The target is large ribosomal subunit protein uL29 from Thermofilaceae.

Target sequence: MSSIEDIRKMSREEREKRLQELRAELARLKAQAHRGSLENPSSIRKIKREIARILTVMNEEKLGKSKSQVAATAEKQ

Starting nanobody, numbered sequentially along the chain: QLQLVESGGGLVQAGGSMRLSCAASRNIGSLEVGWHRQAPGKQRELVAKIFESFIDYADSVKGRFTISRDNTKNTVYLQMNSLKVEDTAVYYCAAKLTYSDEAYWGQGTQVTVSS

Structure prediction before any mutation:
């Protein structure tokens, strides 16, 4: 569910909800890290990656860059 | 390709303030952007970084420096207050693509704090 293709299939409302959930989780993990209680530092990196994928798709829709000109090449690259 | 251009450096007296700008050649909304500095004879160190609204500071600058971004201008700022001679360094802007681990660096801007 975290591939960029899966995110492109979501509605705008679904992306916004997912993004809010991920932001809340990132805040929680960073608070744990500041207290020294975070056991797995890669959790922060994983959440940041997911947030970045969603933001990338939202920006593509804003700019129209995901139109037909590039649709055929996305899987292989 | 991502290009980063720093500006705003110069000479300032201790206790003074200065704002650095880092202009990116494209959208920075999905990036982690940070300021690093390198003083003569020292290793480059992280000063501040920002990802979305999440911010981290080096202990030596907490309470004195503020990082912010304006995504409509593709620009990240570093507001530096209560400057000390120890803050003298070349300040570099760096951006990391959080999904590819690639990092891009600007050319640096000199900040000199005189007593």
């Amino acid at each position: 569910m975290s591939s960029i293709e899966d995110i492109r299939k979501m509605s705008r409302e679904e992306r916004e909800k997912r993004l809010q959930e991920l932001r809340a989780e990132l805040a929680r993990l960073k608070a744990q890290a500041h207290r020294g209680s975070l056991e797995n530092p890669s959790s922060i990196r994983k959440i940041k990656r997911e947030i970045a994928r969603i933001l990338t798709v939202m920006n593509e829709e804003k700019l129209g860059k995901s139109k037909s000109q590039v649709a055929a090449t996305a899987e292989k690259q | 390709q991502l290009q980063l251009v720093e500006s705003g450096g110069g000479l300032v007296q201790a206790g003074g303030s200065m704002r650095l700008s880092c202009a990116a050649s494209r959208n920075i909304g999905s990036l982690e952007v940070g300021w690093h500095r390198q003083a003569p004879g020292k290793q480059r160190e992280l000063v501040a970084k920002i990802f979305e609204s999440f911010i981290d500071y080096a202990d030596s600058v907490k309470g004195r420096f503020t990082i912010s971004r304006d995504n409509t201008k593709n620009t990240v700022y570093l507001q530096m207050n209560s400057l000390k001679v120890e803050d003298t360094a070349v300040y570099y802007c760096a951006a990391k693509l959080t999904y590819s681990d690639e990092a891009y660096w600007g050319q640096g801007t000199q900040v000199t704090v005189s007593s």

All structures and binding outcomes here are computed predictions, not measurements.

## Mutant 1: T98S

Q: The binder's Thr98, in CDR3, grazes target Lys48, Arg49 and Ala52. Is predicted binding stronger or weaker with T98S?

A: Neither; about equal. Ser98 rests against target Ala52, and threonine's methyl group seems dispensable here. The starting design remains the current lead.

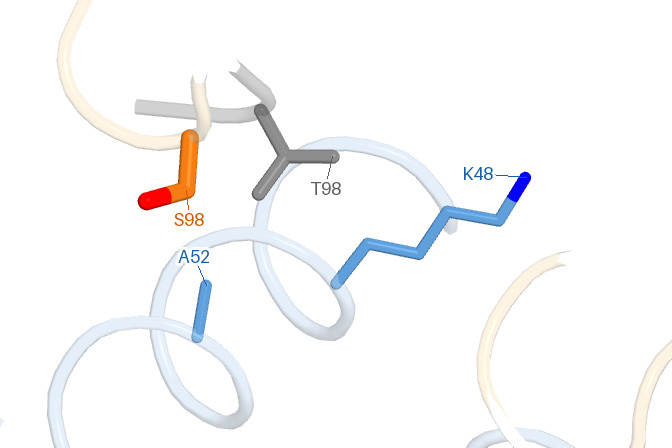
T98S beside target Lys48 and Ala52, with the old side chain gray, the new one orange and target residues blue. The close-ups each come from a single predicted structure, whose polar contacts are dashed; the text counts only contacts that most of the models share.

## Mutant 2: Y99R

Q: The binder's Tyr99, in CDR3, lightly contacts target Arg49, Ala52 and Thr56. Does Y99R help or harm predicted binding?

A: It harms it, and the binder cannot be placed reliably. A positive charge is probably unwelcome near target Arg49.

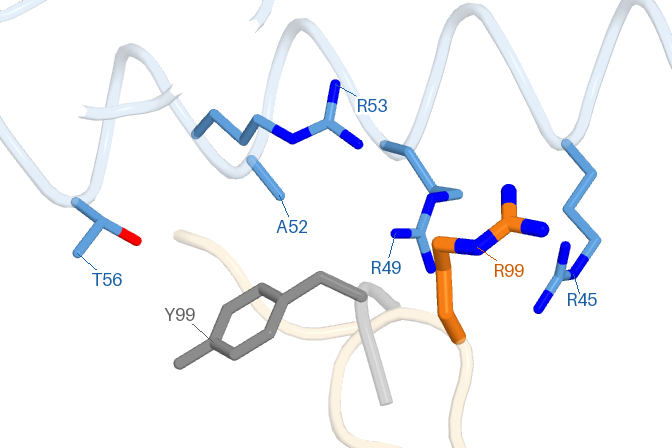
Y99R overlaid on the lead's pose, with target Arg45, Arg49, Ala52, Arg53 and Thr56.

## Mutant 3: E52Y

Q: The binder's Glu52, in CDR2, forms a salt bridge with target Arg23 and lies against Ile51 and Leu55. Would E52Y be expected to outcompete the current lead?

A: No, it would plausibly lose. Its placement is uncertain, but neutral tyrosine cannot keep the salt bridge, which may explain the loss.

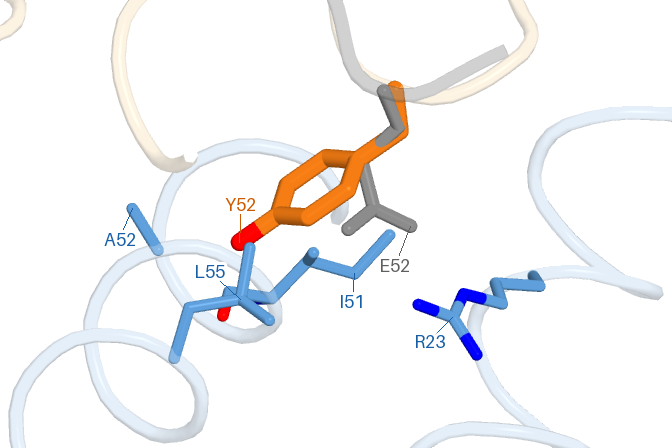
E52Y overlaid on the lead's pose, with target Arg23, Ile51, Ala52 and Leu55.

## Mutant 4: F54V

Q: The binder's Phe54, in CDR2, covers target Leu26, Ala27 and Lys30. Is modelled binding stronger or weaker with F54V?

A: Weaker, and no dependable complex emerges. Valine is hydrophobic but probably too short to cover this stretch of helix.

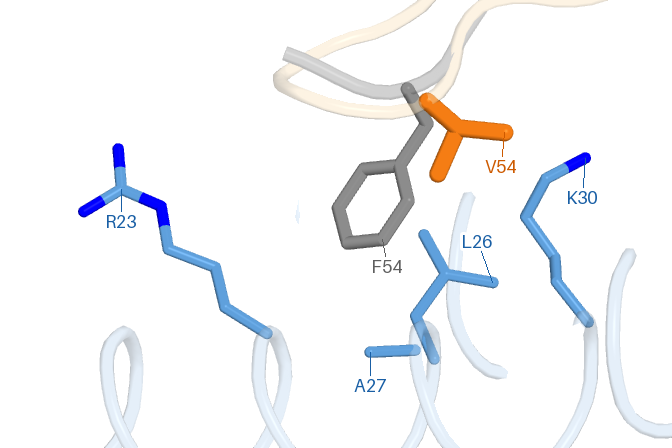
F54V overlaid on the lead's pose, with target Arg23, Leu26, Ala27 and Lys30.

## Mutant 5: F54Q

Q: F54Q replaces the same binder ring, over target Leu26, Ala27 and Lys30, with glutamine. Does it help or harm predicted binding?

A: It harms it, leaving the binding geometry unclear. Glutamine reaches farther than valine, but its polar amide likely suits this largely nonpolar patch poorly.

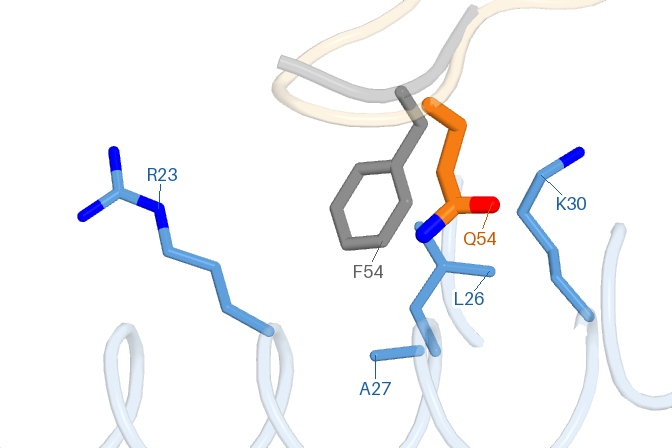
F54Q overlaid on the lead's pose, with target Arg23, Leu26, Ala27 and Lys30.

## Mutant 6: I55T

Q: The binder's Ile55, in CDR2, makes no consistent target contact. Would I55T be expected to outcompete the current lead?

A: Yes, plausibly, and I55T is carried forward. Thr55 only brushes target Lys30, too little to explain the gain. A smaller, more polar residue might help position its binder neighbours Phe54 and Asp56.

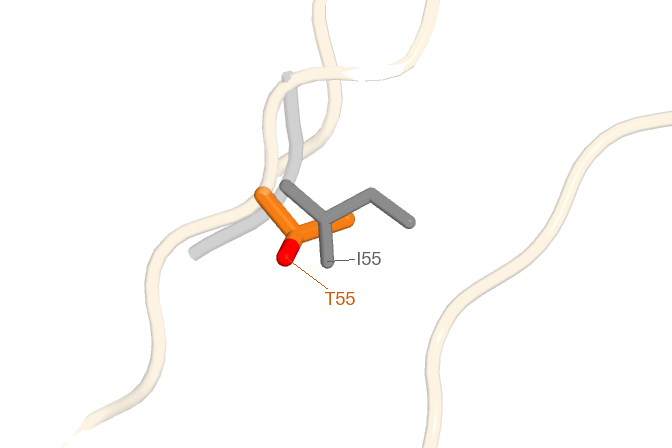
I55T, with no target residue near enough to draw.

## Mutant 7: T98S

Q: With I55T in place, the binder's Thr98 makes a backbone hydrogen bond to target Arg49. Is predicted binding stronger or weaker with T98S?

A: Neither; about equal, so the lead keeps threonine. Ser98 sits against target Ala52 instead, perhaps trading one modest contact for another.

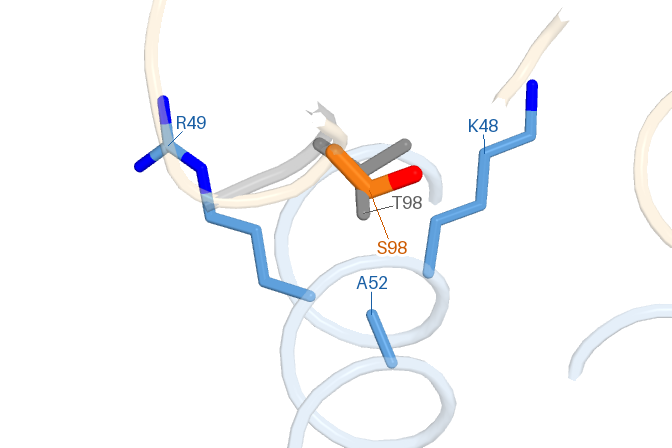
T98S with target Lys48, Arg49 and Ala52.

## Mutant 8: L31Y

Q: The binder's Leu31, in CDR1, has no lasting contact with the target. Does L31Y help or harm predicted binding?

A: It helps, and the current lead becomes L31Y+I55T. Tyr31 has no lasting contact either, but binder Tyr99 now settles against target Ile4, Ala52 and Arg53. The benefit appears indirect, possibly through support for CDR3.

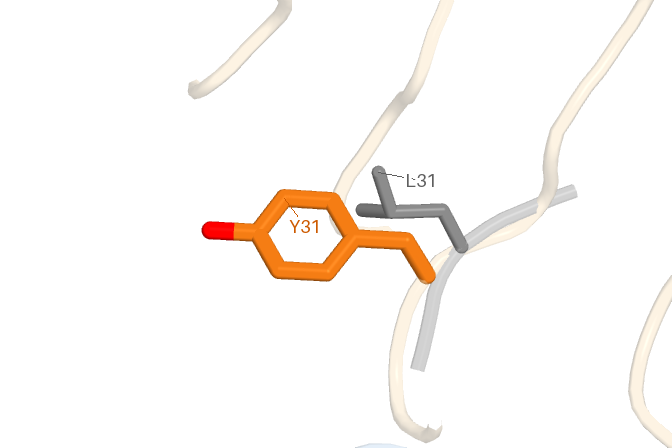
L31Y, with no target residue near enough to draw.

## Mutant 9: E52L

Q: The binder's Glu52 pairs with target Arg23 and leans on Leu55. Would E52L be expected to outcompete the current lead?

A: No, it would plausibly lose by a wide margin, and its position on the target is unresolved. Leucine offers nonpolar contact but, like tyrosine, no charge, suggesting that the salt bridge matters.

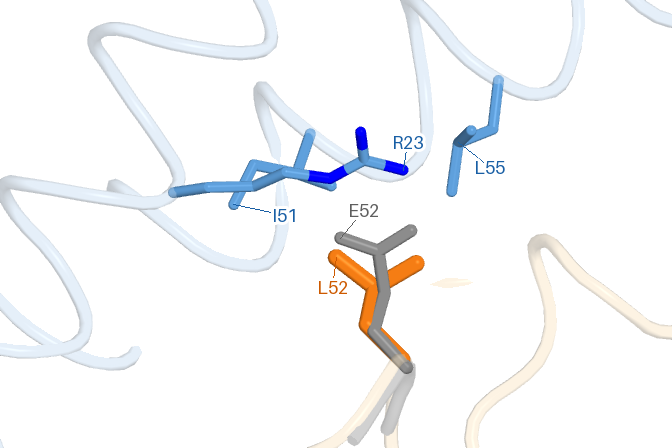
E52L overlaid on the lead's pose, with target Arg23, Ile51 and Leu55.

## Mutant 10: F54Y

Q: F54Y adds a hydroxyl to the binder ring lying over target Leu26, Ala27 and Lys30. Is modelled binding stronger or weaker?

A: Much weaker, with no reliable placement. The hydroxyl may crowd the patch or be buried without a partner. Together with the valine and glutamine mutants, this suggests a need for both the shape and the nonpolar character of phenylalanine.

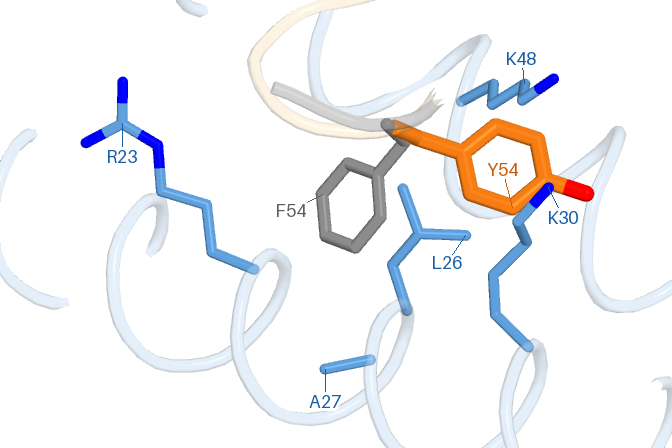
F54Y overlaid on the lead's pose, with target Arg23, Leu26, Ala27, Lys30 and Lys48.

## Mutant 11: T98D

Q: The binder's Thr98 rests against target Arg49 and makes a backbone hydrogen bond to it. Does T98D help or harm predicted binding?

A: It harms it. Asp98 keeps both contacts and adds a hydrogen bond to that arginine's backbone, while binder Ser30 gains one to target Thr56. These contacts do not explain the loss; stripping water from a carboxylate is one possible cost.

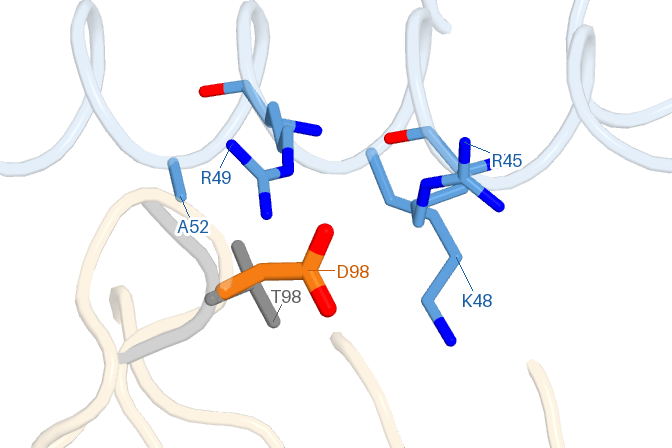
T98D with target Arg45, Lys48, Arg49 and Ala52.

## Mutant 12: F51W

Q: The binder's Phe51, in CDR2, nestles among target Leu26, Lys48, Ile51 and Ala52. Would F51W be expected to outcompete the current lead?

A: No, it would plausibly fall far behind. No trustworthy complex emerges, and tryptophan's double ring is probably too bulky for this space.

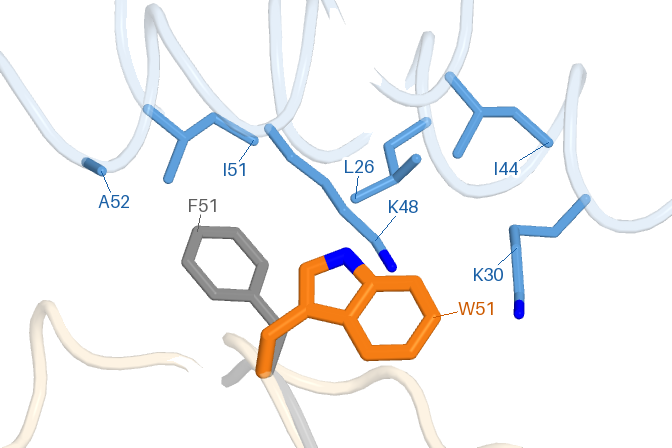
F51W overlaid on the lead's pose, with target Leu26, Lys30, Ile44, Lys48, Ile51 and Ala52.

## Mutant 13: D56L

Q: The binder's Asp56, in CDR2, forms salt bridges with target Lys30 and Lys48. Is predicted binding stronger or weaker with D56L?

A: Much weaker, and the binder's placement is doubtful. Leucine likely deprives these lysines of a compensating charge.

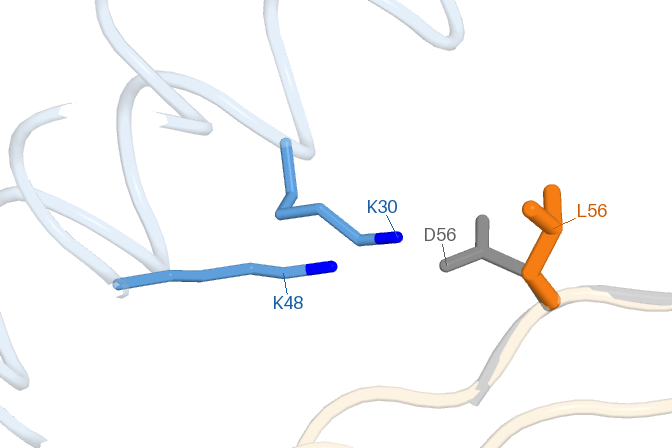
D56L overlaid on the lead's pose, with target Lys30 and Lys48.

## Mutant 14: L97Y

Q: The binder's Leu97, in CDR3, skims target Thr56. Does L97Y help or harm modelled binding?

A: It harms it greatly, leaving no clear arrangement of the complex. So light a contact does not explain this, though the larger ring might displace the loop carrying binder Tyr99.

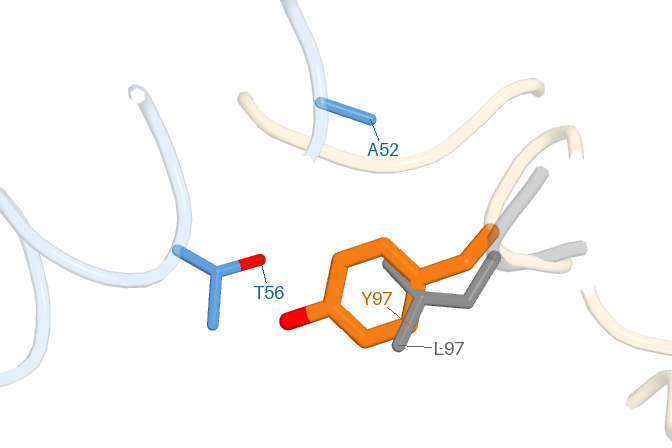
L97Y overlaid on the lead's pose, with target Ala52 and Thr56.

## Mutant 15: Y99L

Q: The binder's Tyr99 now lies against target Ile4, Arg49, Ala52, Arg53 and Thr56, and hydrogen-bonds to that threonine. Would Y99L be expected to outcompete the current lead?

A: No, it would plausibly lose heavily, and its contacts are uncertain. Leucine, like arginine earlier, lacks the flat ring and hydroxyl that seem to suit this surface.

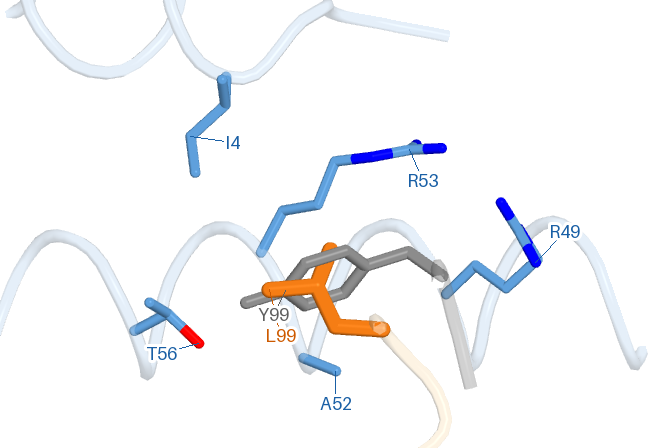
Y99L with target Ile4, Arg49, Ala52, Arg53 and Thr56.

## Mutant 16: T98S

Q: In the L31Y+I55T lead, binder Thr98 rests against target Arg49 and makes a backbone hydrogen bond to it. Is predicted binding stronger or weaker with T98S?

A: Stronger, and T98S joins the current lead. Ser98 keeps those contacts and adds hydrogen bonds to the backbone of target Lys48 and Arg49. The substitution was neutral before L31Y, so losing the methyl group may help only once CDR3 sits more closely against the helix.

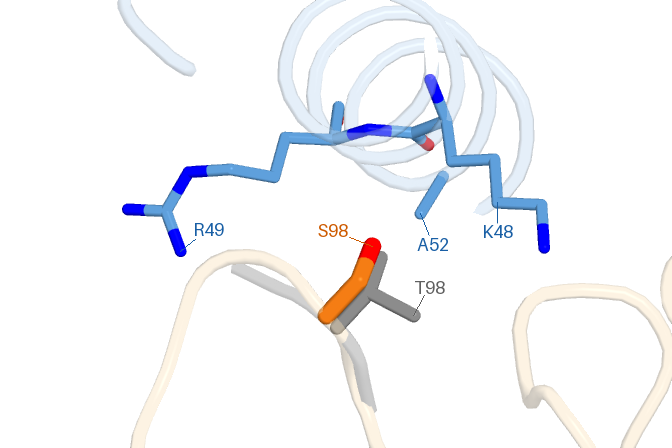
T98S with target Lys48, Arg49 and Ala52.

## Mutant 17: E52Y

Q: With Ser98 in place, the binder's Glu52 still pairs with target Arg23 and contacts Leu55. Does E52Y help or harm predicted binding?

A: It harms it greatly, with no convincing placement. Loss of the salt bridge is again the likely cause.

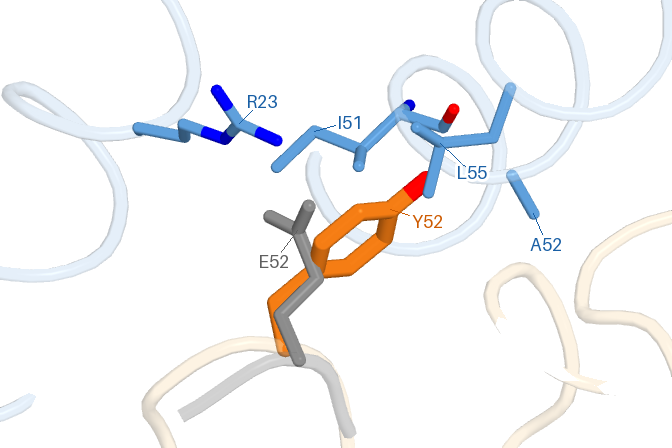
E52Y overlaid on the lead's pose, with target Arg23, Ile51, Ala52 and Leu55.

## Mutant 18: D56K

Q: The binder's Asp56 now forms a salt bridge with target Lys30 alone. Would D56K be expected to outcompete the current lead?

A: No, it would plausibly trail far behind. Lys56 finds no stable target contact. Reversing the charge removes the salt bridge and probably adds repulsion from the target's lysines.

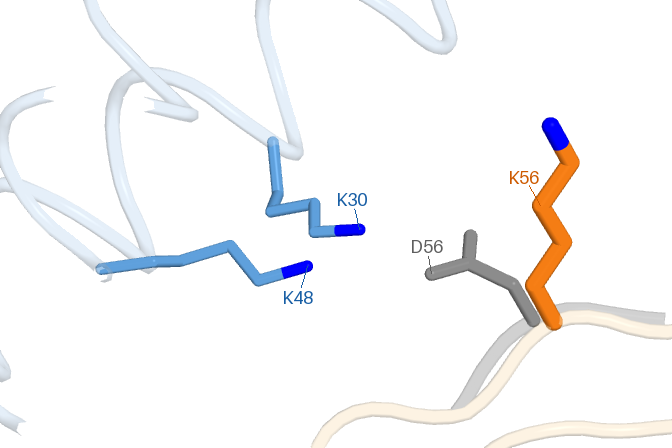
D56K with target Lys30 and Lys48.

## The overall lead

The best design is L31Y+I55T+T98S. It is predicted to bind far better than the start, with moderate confidence in its modelled interface.

Final sequence: QLQLVESGGGLVQAGGSMRLSCAASRNIGSYEVGWHRQAPGKQRELVAKIFESFTDYADSVKGRFTISRDNTKNTVYLQMNSLKVEDTAVYYCAAKLSYSDEAYWGQGTQVTVSS

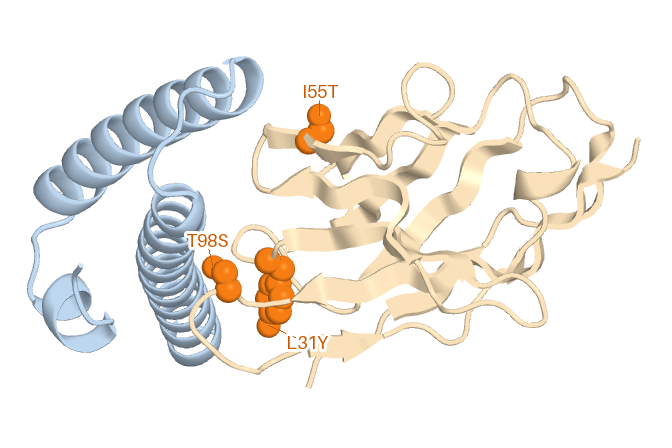
The final complex, with the target pale blue, the binder pale orange and the side chains of L31Y+I55T+T98S as orange spheres.

## What this target wants

The predictions favor acidic and aromatic side chains against this helical, positively charged site. Binder Glu52 and Asp56 pair with target Arg23 and Lys30, and every replacement tried for them fares worse. Binder Glu32 pairs with target Lys48, though its importance is untested.

Phenylalanine is favored at binder positions 51 and 54, around target Leu26, and tyrosine at 99, where it spreads across the surface and hydrogen-bonds to target Thr56. Binder Tyr31 and Thr55 appear to help indirectly. With both present, the predictions prefer a small serine at 98 that can reach the target's backbone.

On the binder, the predictions argue against removing the negative charge at 52 or 56, enlarging 51 to tryptophan or 97 to tyrosine, and placing aspartate at 98. They also disfavor valine, glutamine or even tyrosine at 54, and arginine or leucine at 99.